# Substitutions in a nanobody designed against ribosomal protein S6

The target was 30S ribosomal protein S6 from a Chloroflexota bacterium.

Target sequence: MAQKIYKLCLIRGYTEAYYQLTEAEKKQLWERVGSAIDKAGAKMATPYYNCRWSNDQYLIFFTMEYPNIEAAMIDTAGVEEAQLFRYLVTETILGVEAATMPA

Starting nanobody sequence, numbered sequentially along the chain: QVQLVESGGGLVQAGGSLRLSCAASGFTSSILNIAWYRQAPGKEREWVAAIETLSGNTRYADSVKGRFTISRDNAKNTVYLQMNSLKPEDTAVYYCNVETFETPWRMDFYWGQGTQVTVSA

This is the structural model for those sequences.
Amino acid sequence: MAQKIYKLCLIRGYTEAYYQLTEAEKKQLWERVGSAIDKAGAKMATPYYNCRWSNDQYLIFFTMEYPNIEAAMIDTAGVEEAQLFRYLVTETILGVEAATMPA
Amino acid sequence: QVQLVESGGGLVQAGGSLRLSCAASGFTSSILNIAWYRQAPGKEREWVAAIETLSGNTRYADSVKGRFTISRDNAKNTVYLQMNSLKPEDTAVYYCNVETFETPWRMDFYWGQGTQVTVSA
């Protein structure tokens, strides 16, 4: 069985380039990003959480679940092709369930 | 029932000031950005100013920097646009826009009905 991968996604904010987009361009960006995530078979493992109050860097965090590491890589490549990182400043941490780690 | 209600538009002479308000209510998703846009006759809607609600960071289009100020009333769900040193080219319908974030691939955009600002020479 392939090992499930979890990605903690931390959102820092939007870039200046994002604010220069028209409404139509913003809608197209998010459609491209959504398509990439769907192709990877990714799903949200948590809701979005407001974390701005507890740190200096991040606004929101959430987690994504992937069936395997290849799916996580496909997602990253797809959102990069969609140009997500031109418009959104994010950081991520990948992990697995603690109980599945070798002793 | 999402509601965005703009107010404060009107007729003003060049060099004058106006203060626009946008009252936001009924949102169940996190509001990440509240912005002002404007649309002059025959032109596309253009961005004017934005405030990131979680950080309080503000951003402005180059054409209004130093003249317009966006702010938020922490005690109310109201965002303001203080417009000073108004020019005839600022004449437009001004719209309040709210961006919400429900999933990583779903941004929703909500618009008010707009308020007319007319700046006479």
């Amino acid at each position: 069985m392939a090992q499930k991968i979890y990605k903690l996604c931390l959102i820092r904010g939007y870039t200046e380039a994002y604010y220069q987009l028209t409404e139509a361009e913003k809608k197209q960006l998010w459609e491209r990003v959504g398509s990439a995530i769907d192709k990877a078979g990714a799903k949200m493992a948590t809701p979005y959480y407001n974390c701005r109050w507890s740190n200096d860097q991040y606004l929101i965090f959430f987690t994504m679940e992937y069936p395997n590491i290849e799916a996580a890589m496909i997602d990253t490549a797809g959102v990069e092709e969609a140009q997500l990182f031109r418009y959104l400043v994010t950081e991520t941490i990948l992990g697995v369930e603690a109980a599945t780690m070798p002793a | 029932q999402v509601q965005l209600v703009e107010s404060g538009g009107g007729l003003v002479q060049a060099g004058g000031s106006l203060r626009l308000s946008c009252a936001a209510s009924g949102f169940t998703s996190s509001i990440l950005n509240i912005a002002w846009y404007r649309q002059a006759p025959g032109k596309e809607r253009e961005w004017v100013a934005a405030i990131e609600t979680l950080s309080g960071n503000t951003r402005y289009a180059d054409s209004v920097k130093g003249r317009f100020t966006i702010s938020r009333d922490n005690a109310k769900n109201t965002v303001y646009l203080q417009m000073n040193s108004l020019k005839p080219e600022d004449t437009a319908v001004y719209y309040c826009n709210v961006e919400t974030f429900e999933t990583p691939w779903r941004m929703d955009f909500y618009w008010g009905q707009g308020t007319q600002v007319t700046v006479s020479a």

All structures and binding outcomes described here were computed predictions, not measurements.

(1) The Trp105Leu variant was predicted to bind the target more tightly than the starting sequence. In the binder's CDR3, Trp105 had lain against target Val33, Gly34, Ile37, Met44 and Met64. Leucine kept target Ile37, reached Phe62 and formed a backbone hydrogen bond to Tyr48, while binder Phe109 gained contact with target Trp30. The smaller side chain may have let the loop settle better on this hydrophobic surface. The variant became the parent sequence.

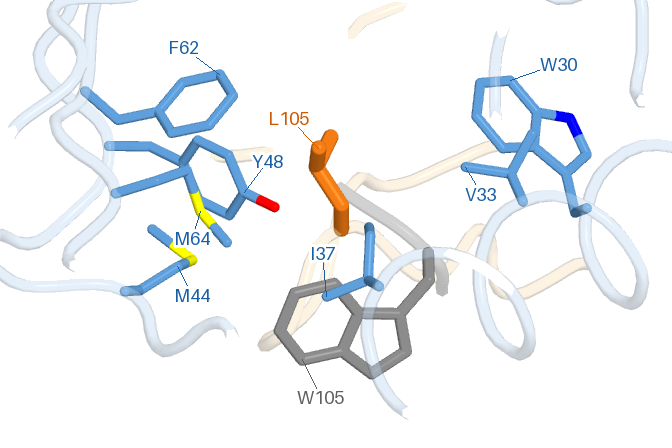
Trp105Leu, with the old side chain in gray, the new one in orange and target residues, including Ile37, Tyr48 and Phe62, in blue. The close-ups each come from a single predicted structure, whose polar contacts are dashed; the description keeps to bonds found in a majority of the models.

(2) For Asn33Tyr, the model expected binding to hold. Asn33, in the binder's CDR1, had touched target Tyr14 and hydrogen-bonded to Tyr19. Tyrosine stayed against target Tyr14 and bonded to its backbone instead, so one polar contact apparently compensated for another. The parent sequence was retained.

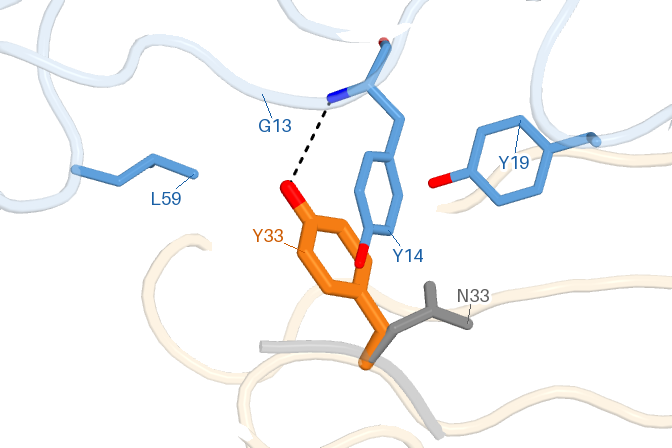
Asn33Tyr beside target Gly13, Tyr14, Tyr19 and Leu59.

(3) Against the target, the Phe101Leu variant performed better in the prediction than the parent sequence. The CDR3 phenylalanine had contacted target Tyr48 and Ile60, whereas leucine contacted only Tyr48. No new contact accounted for the gain, although a smaller aliphatic side chain may have fitted more easily beside the tyrosine ring. The substitution was carried forward.

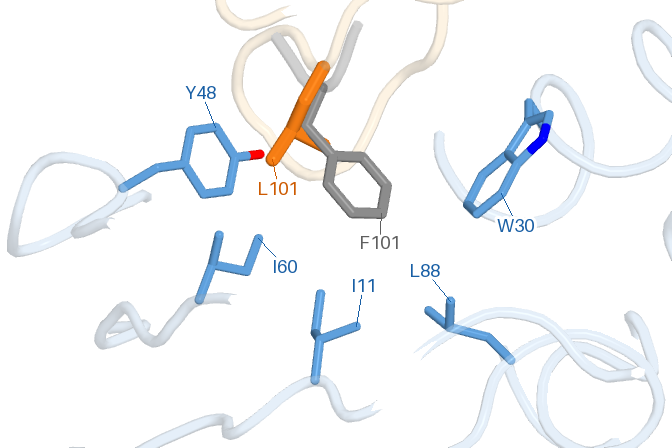
Phe101Leu among target residues including Trp30, Tyr48 and Ile60.

(4) The Asn33Val variant was expected to bind more tightly than the parent sequence. Valine preserved the contact with target Tyr14 but gave up the hydrogen bond to Tyr19, and binder Glu99 lost its salt bridge to target Lys26. Since tyrosine had brought no benefit here, the position seemed to suit a compact nonpolar group, which is cheaper to bury than an amide. The substitution was kept.

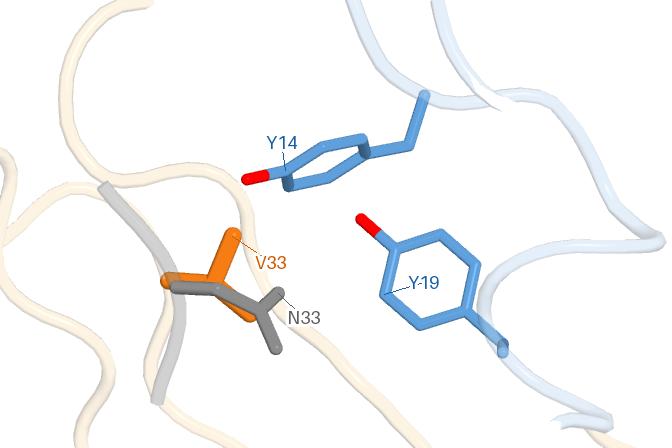
Asn33Val with target Tyr14 and Tyr19.

(5) For Arg59Phe/Glu102Asp/Leu105Ile, the model expected binding to fall sharply. In CDR2, Phe59 still touched target Tyr19 but could not reproduce the arginine's salt bridge to Glu16 or its hydrogen bond to the Tyr14 backbone. Binder Asp102 kept a backbone hydrogen bond to target Tyr48. Binder Ile105 lost its own bond to that residue and exchanged target Trp30 for Met44 and Met64. The missing polar contacts were a plausible cause, but no single substitution could be blamed, and all were discarded.

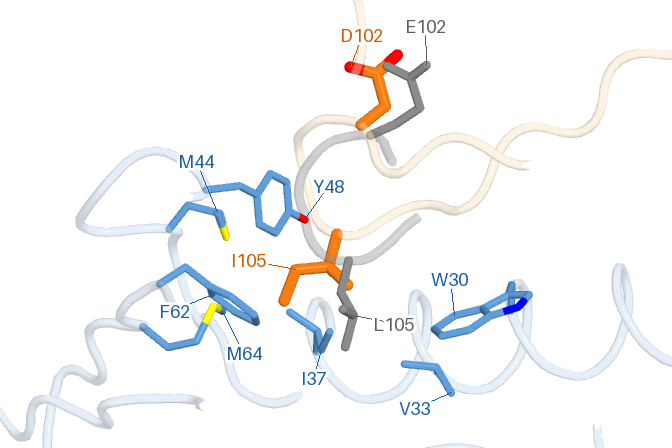
Leu105Ile and Glu102Asp near target Ile37, Met44, Tyr48, Phe62 and Met64.

(6) The Leu32Met variant performed on par with the parent sequence in the model. The longer CDR1 side chain maintained contact with target Tyr14 and extended to Ile60. Binder Glu52 gained contacts with target Tyr14 as binder Glu99 lost them, suggesting a redistribution with little net effect. The substitution was not adopted.

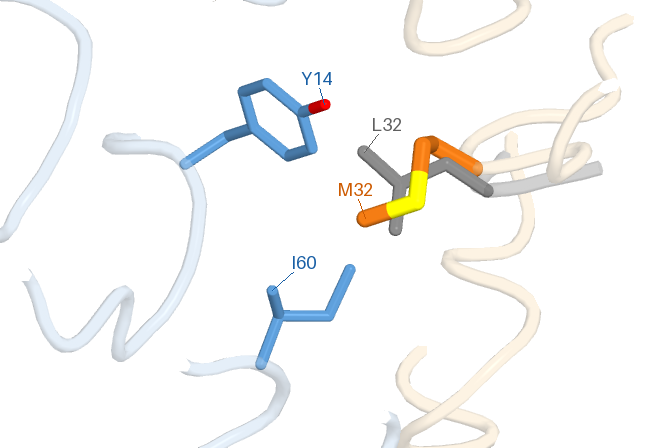
Leu32Met with target Tyr14 and Ile60.

(7) The Glu99Asp variant was predicted to bind far less tightly than the parent sequence. Glu99, in the binder's CDR3, had rested against target Tyr14 and Tyr18 and hydrogen-bonded to both. The variant could not be placed reliably on the target, so its contacts were unknown. Aspartate carries the same charge but is one methylene shorter, which pointed to reach as the likely requirement. Glutamate was retained.

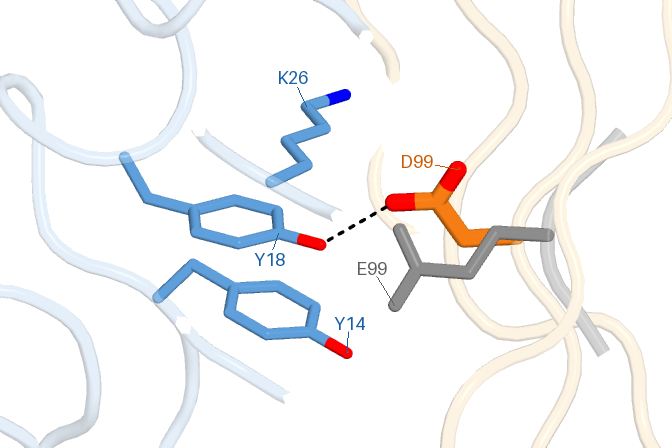
Glu99Asp with target Tyr14, Tyr18 and Lys26.

(8) For the reversion Leu105Trp, the model expected a large drop in binding. Tryptophan kept the leucine's contacts with target Trp30, Ile37 and Phe62 and added target Val33, but the backbone hydrogen bond to Tyr48 disappeared. Binder Leu32, Ser55 and Thr103 also lost contacts, as though the bulky ring had shifted the nanobody. The result agreed with the first variant, and leucine stayed.

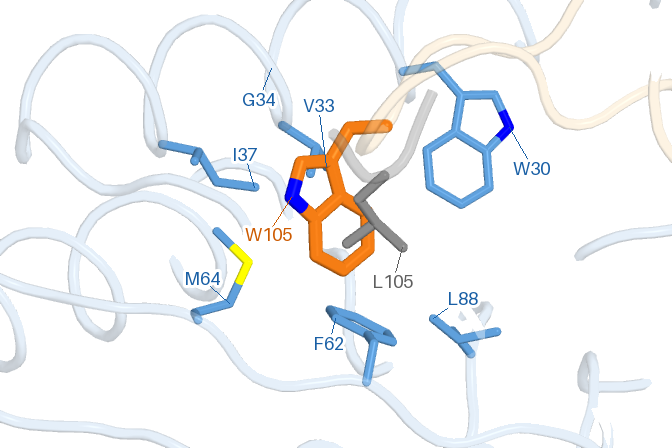
Leu105Trp among target residues including Trp30, Val33, Ile37 and Phe62.

(9) Against the target, the Glu52Leu variant was computed to perform worse than the parent sequence. The CDR2 glutamate had only grazed target Gly13, Tyr14, Tyr19 and Leu59. Leucine settled against target Leu59, but binder Leu54 lost contact with target Asn50, and binder Arg59 lost its hydrogen bond to the target Tyr14 backbone. The added hydrophobic contact apparently came at the expense of its neighbors, and the substitution was dropped.

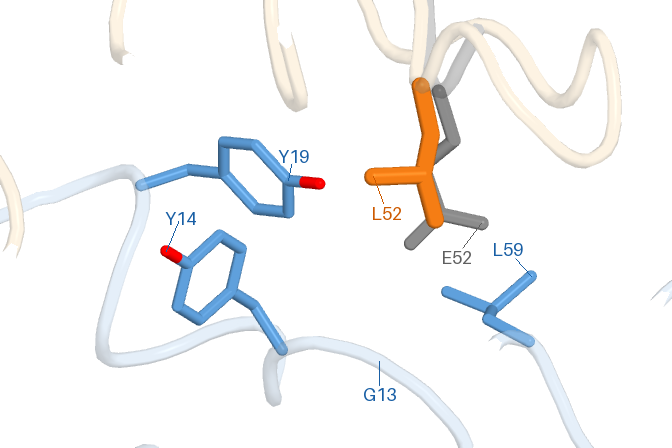
Glu52Leu beside target Gly13, Tyr14, Tyr19 and Leu59.

(10) The Leu105Tyr variant was expected to bind much less tightly than the parent sequence. Tyrosine preserved the leucine's contacts, including the backbone hydrogen bond to target Tyr48, and also reached target Val33, Leu84 and Leu88. Binder Glu99 traded target Tyr14 for Lys26. These contacts did not readily explain the loss, but together with the tryptophan result it suggested that the site accommodated large aromatic rings poorly. The parent sequence was unchanged.

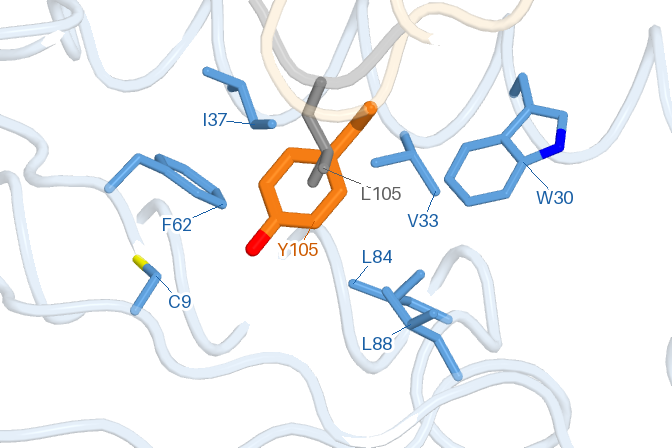
Leu105Tyr among target residues including Trp30, Phe62, Leu84 and Leu88.

(11) For Glu102Phe, the model expected binding to fall steeply. Both residues engaged the target only through a backbone hydrogen bond to Tyr48. Elsewhere, binder Ser55 and Glu99 lost packing against target Arg52 and Tyr14, respectively, and binder Glu52 gained a hydrogen bond to target Tyr19. These modest changes left the size of the effect unexplained. The substitution was rejected.

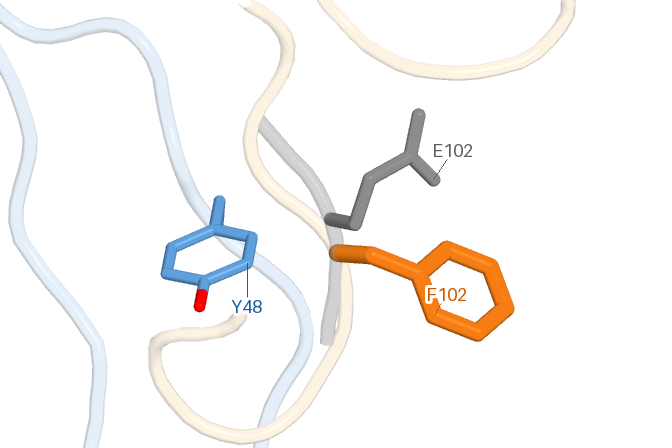
Glu102Phe with target Tyr48.

(12) The Leu101Ile variant matched the parent sequence in predicted performance. Isoleucine leaned on target Tyr48 as leucine had, and no other contact changed. The position appeared to accept a medium-sized aliphatic side chain with either branching pattern. Leucine remained in place.

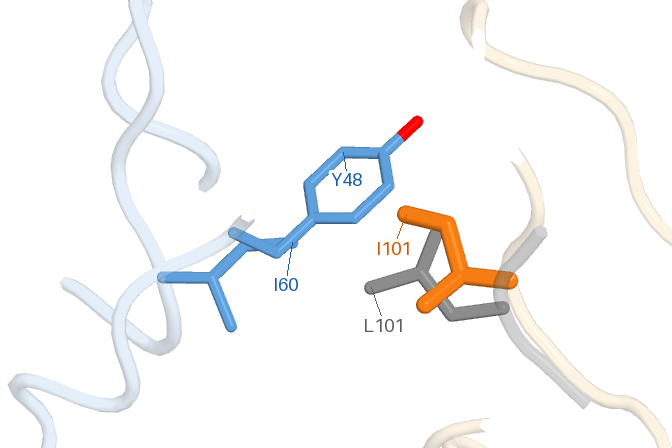
Leu101Ile with target Tyr48 and Ile60.

(13) The Leu32Met/Thr103Pro/Pro104Leu variant was predicted to bind more tightly than the parent sequence. Binder Met32 again reached target Ile60, and binder Pro103 kept the threonine's contact with target Met44 but not with Tyr48. Whereas binder Pro104 had touched only target Met44, leucine spread across Ile37, Ala42, Lys43, Met44 and Met64. It also made a backbone hydrogen bond to target Tyr48. Because Leu32Met alone had been neutral, the gain probably involved the CDR3 substitutions, whose separate effects were not resolved. This variant became the parent sequence.

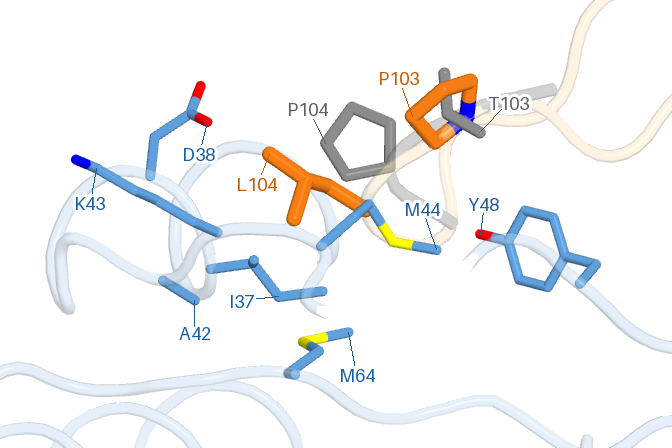
Pro104Leu and Thr103Pro near target Ile37, Ala42, Lys43, Met44, Tyr48 and Met64.

(14) For Leu104His, the model expected binding to stay about level. Histidine kept target Ile37, Met44 and the backbone bond to Tyr48. It gave up packing against target Ala42, Lys43 and Met64 but hydrogen-bonded to Asp38 and the Ala42 backbone. Polar contacts thus seemed able to replace some nonpolar ones here. The substitution was not carried forward.

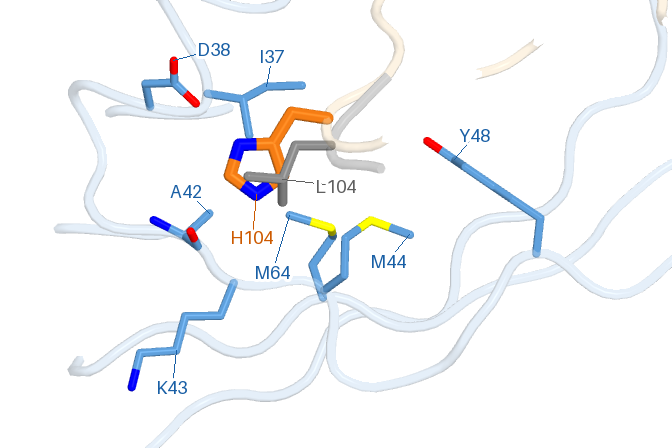
Leu104His near target Ile37, Asp38, Ala42 and Met44.

(15) In the prediction, the Glu102Gln variant performed about as well as the parent sequence. The backbone hydrogen bond to target Tyr48 persisted, and binder Leu105 gained contact with target Val33. The negative charge therefore appeared dispensable, although the phenylalanine result argued against a bulky hydrophobic replacement. Glutamate was kept.

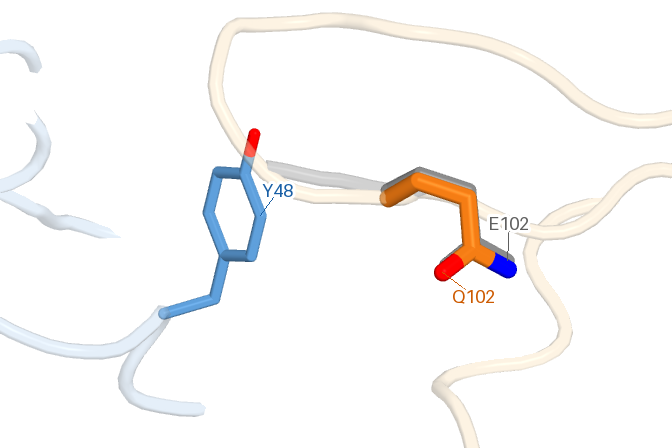
Glu102Gln with target Tyr48.

(16) The Ser30Leu/Met32Leu/Leu104Gln variant was expected to bind as well as the parent sequence. Binder Ser30 had made no stable contact, and its replacement only brushed target Ile60, which binder residue 32 no longer reached as leucine. Binder Gln104 still touched target Lys43 but exchanged the leucine's other contacts for hydrogen bonds to the backbones of target Ala42 and Met44. Gains and losses may have cancelled, and the parent sequence was retained.

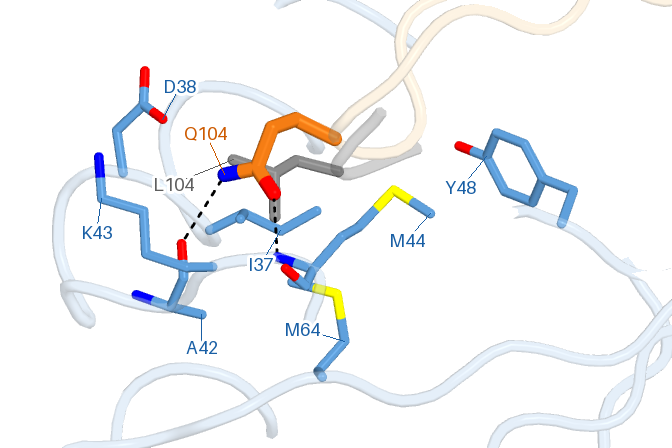
Leu104Gln near target Ala42, Lys43, Met44 and Tyr48.

The best design overall was variant 13, which differed from the starting nanobody by Leu32Met/Asn33Val/Phe101Leu/Thr103Pro/Pro104Leu/Trp105Leu. It was predicted to bind far better than the starting sequence, and its interface was modelled with confidence.

Final sequence: QVQLVESGGGLVQAGGSLRLSCAASGFTSSIMVIAWYRQAPGKEREWVAAIETLSGNTRYADSVKGRFTISRDNAKNTVYLQMNSLKPEDTAVYYCNVETLEPLLRMDFYWGQGTQVTVSA

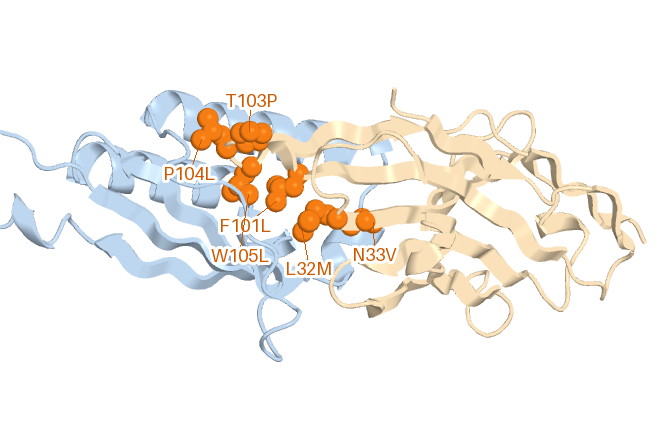
The final complex, with the target in pale blue, the binder in pale orange and the side chains that differ from the start as orange spheres.

Taken together, the predictions favored a CDR3 that laid medium-sized aliphatic side chains on the target surface formed by Ile37, Met44, Tyr48, Phe62 and Met64, with backbone hydrogen bonds from binder residues 102, 104 and 105 to target Tyr48. In the binder, this meant leucine at 105, leucine or isoleucine at 101, and glutamate or glutamine at 102. Proline at 103 was favored in combination with leucine at 104, where histidine served equally well, as did glutamine alongside other substitutions.

Around target Tyr14, Tyr18 and Tyr19, the predictions favored a compact valine at binder position 33 and retention of binder Glu52 and especially Glu99, while position 32 accepted leucine or methionine. In the final model, binder Arg45, Arg59 and Glu99 formed salt bridges with target Glu23, Glu16 and Lys26, respectively. Binder Trp47 and Ala50 covered target Tyr19, and binder Met107 and Phe109 covered target Trp30, although these packing positions were never varied.

The predictions disfavored aromatic residues at binder positions 101, 102 and 105, a shorter acid at 99 and leucine at 52. Removing Arg59 was suspect but was tested only in combination. Additional contacts alone were not a reliable sign of tighter predicted binding.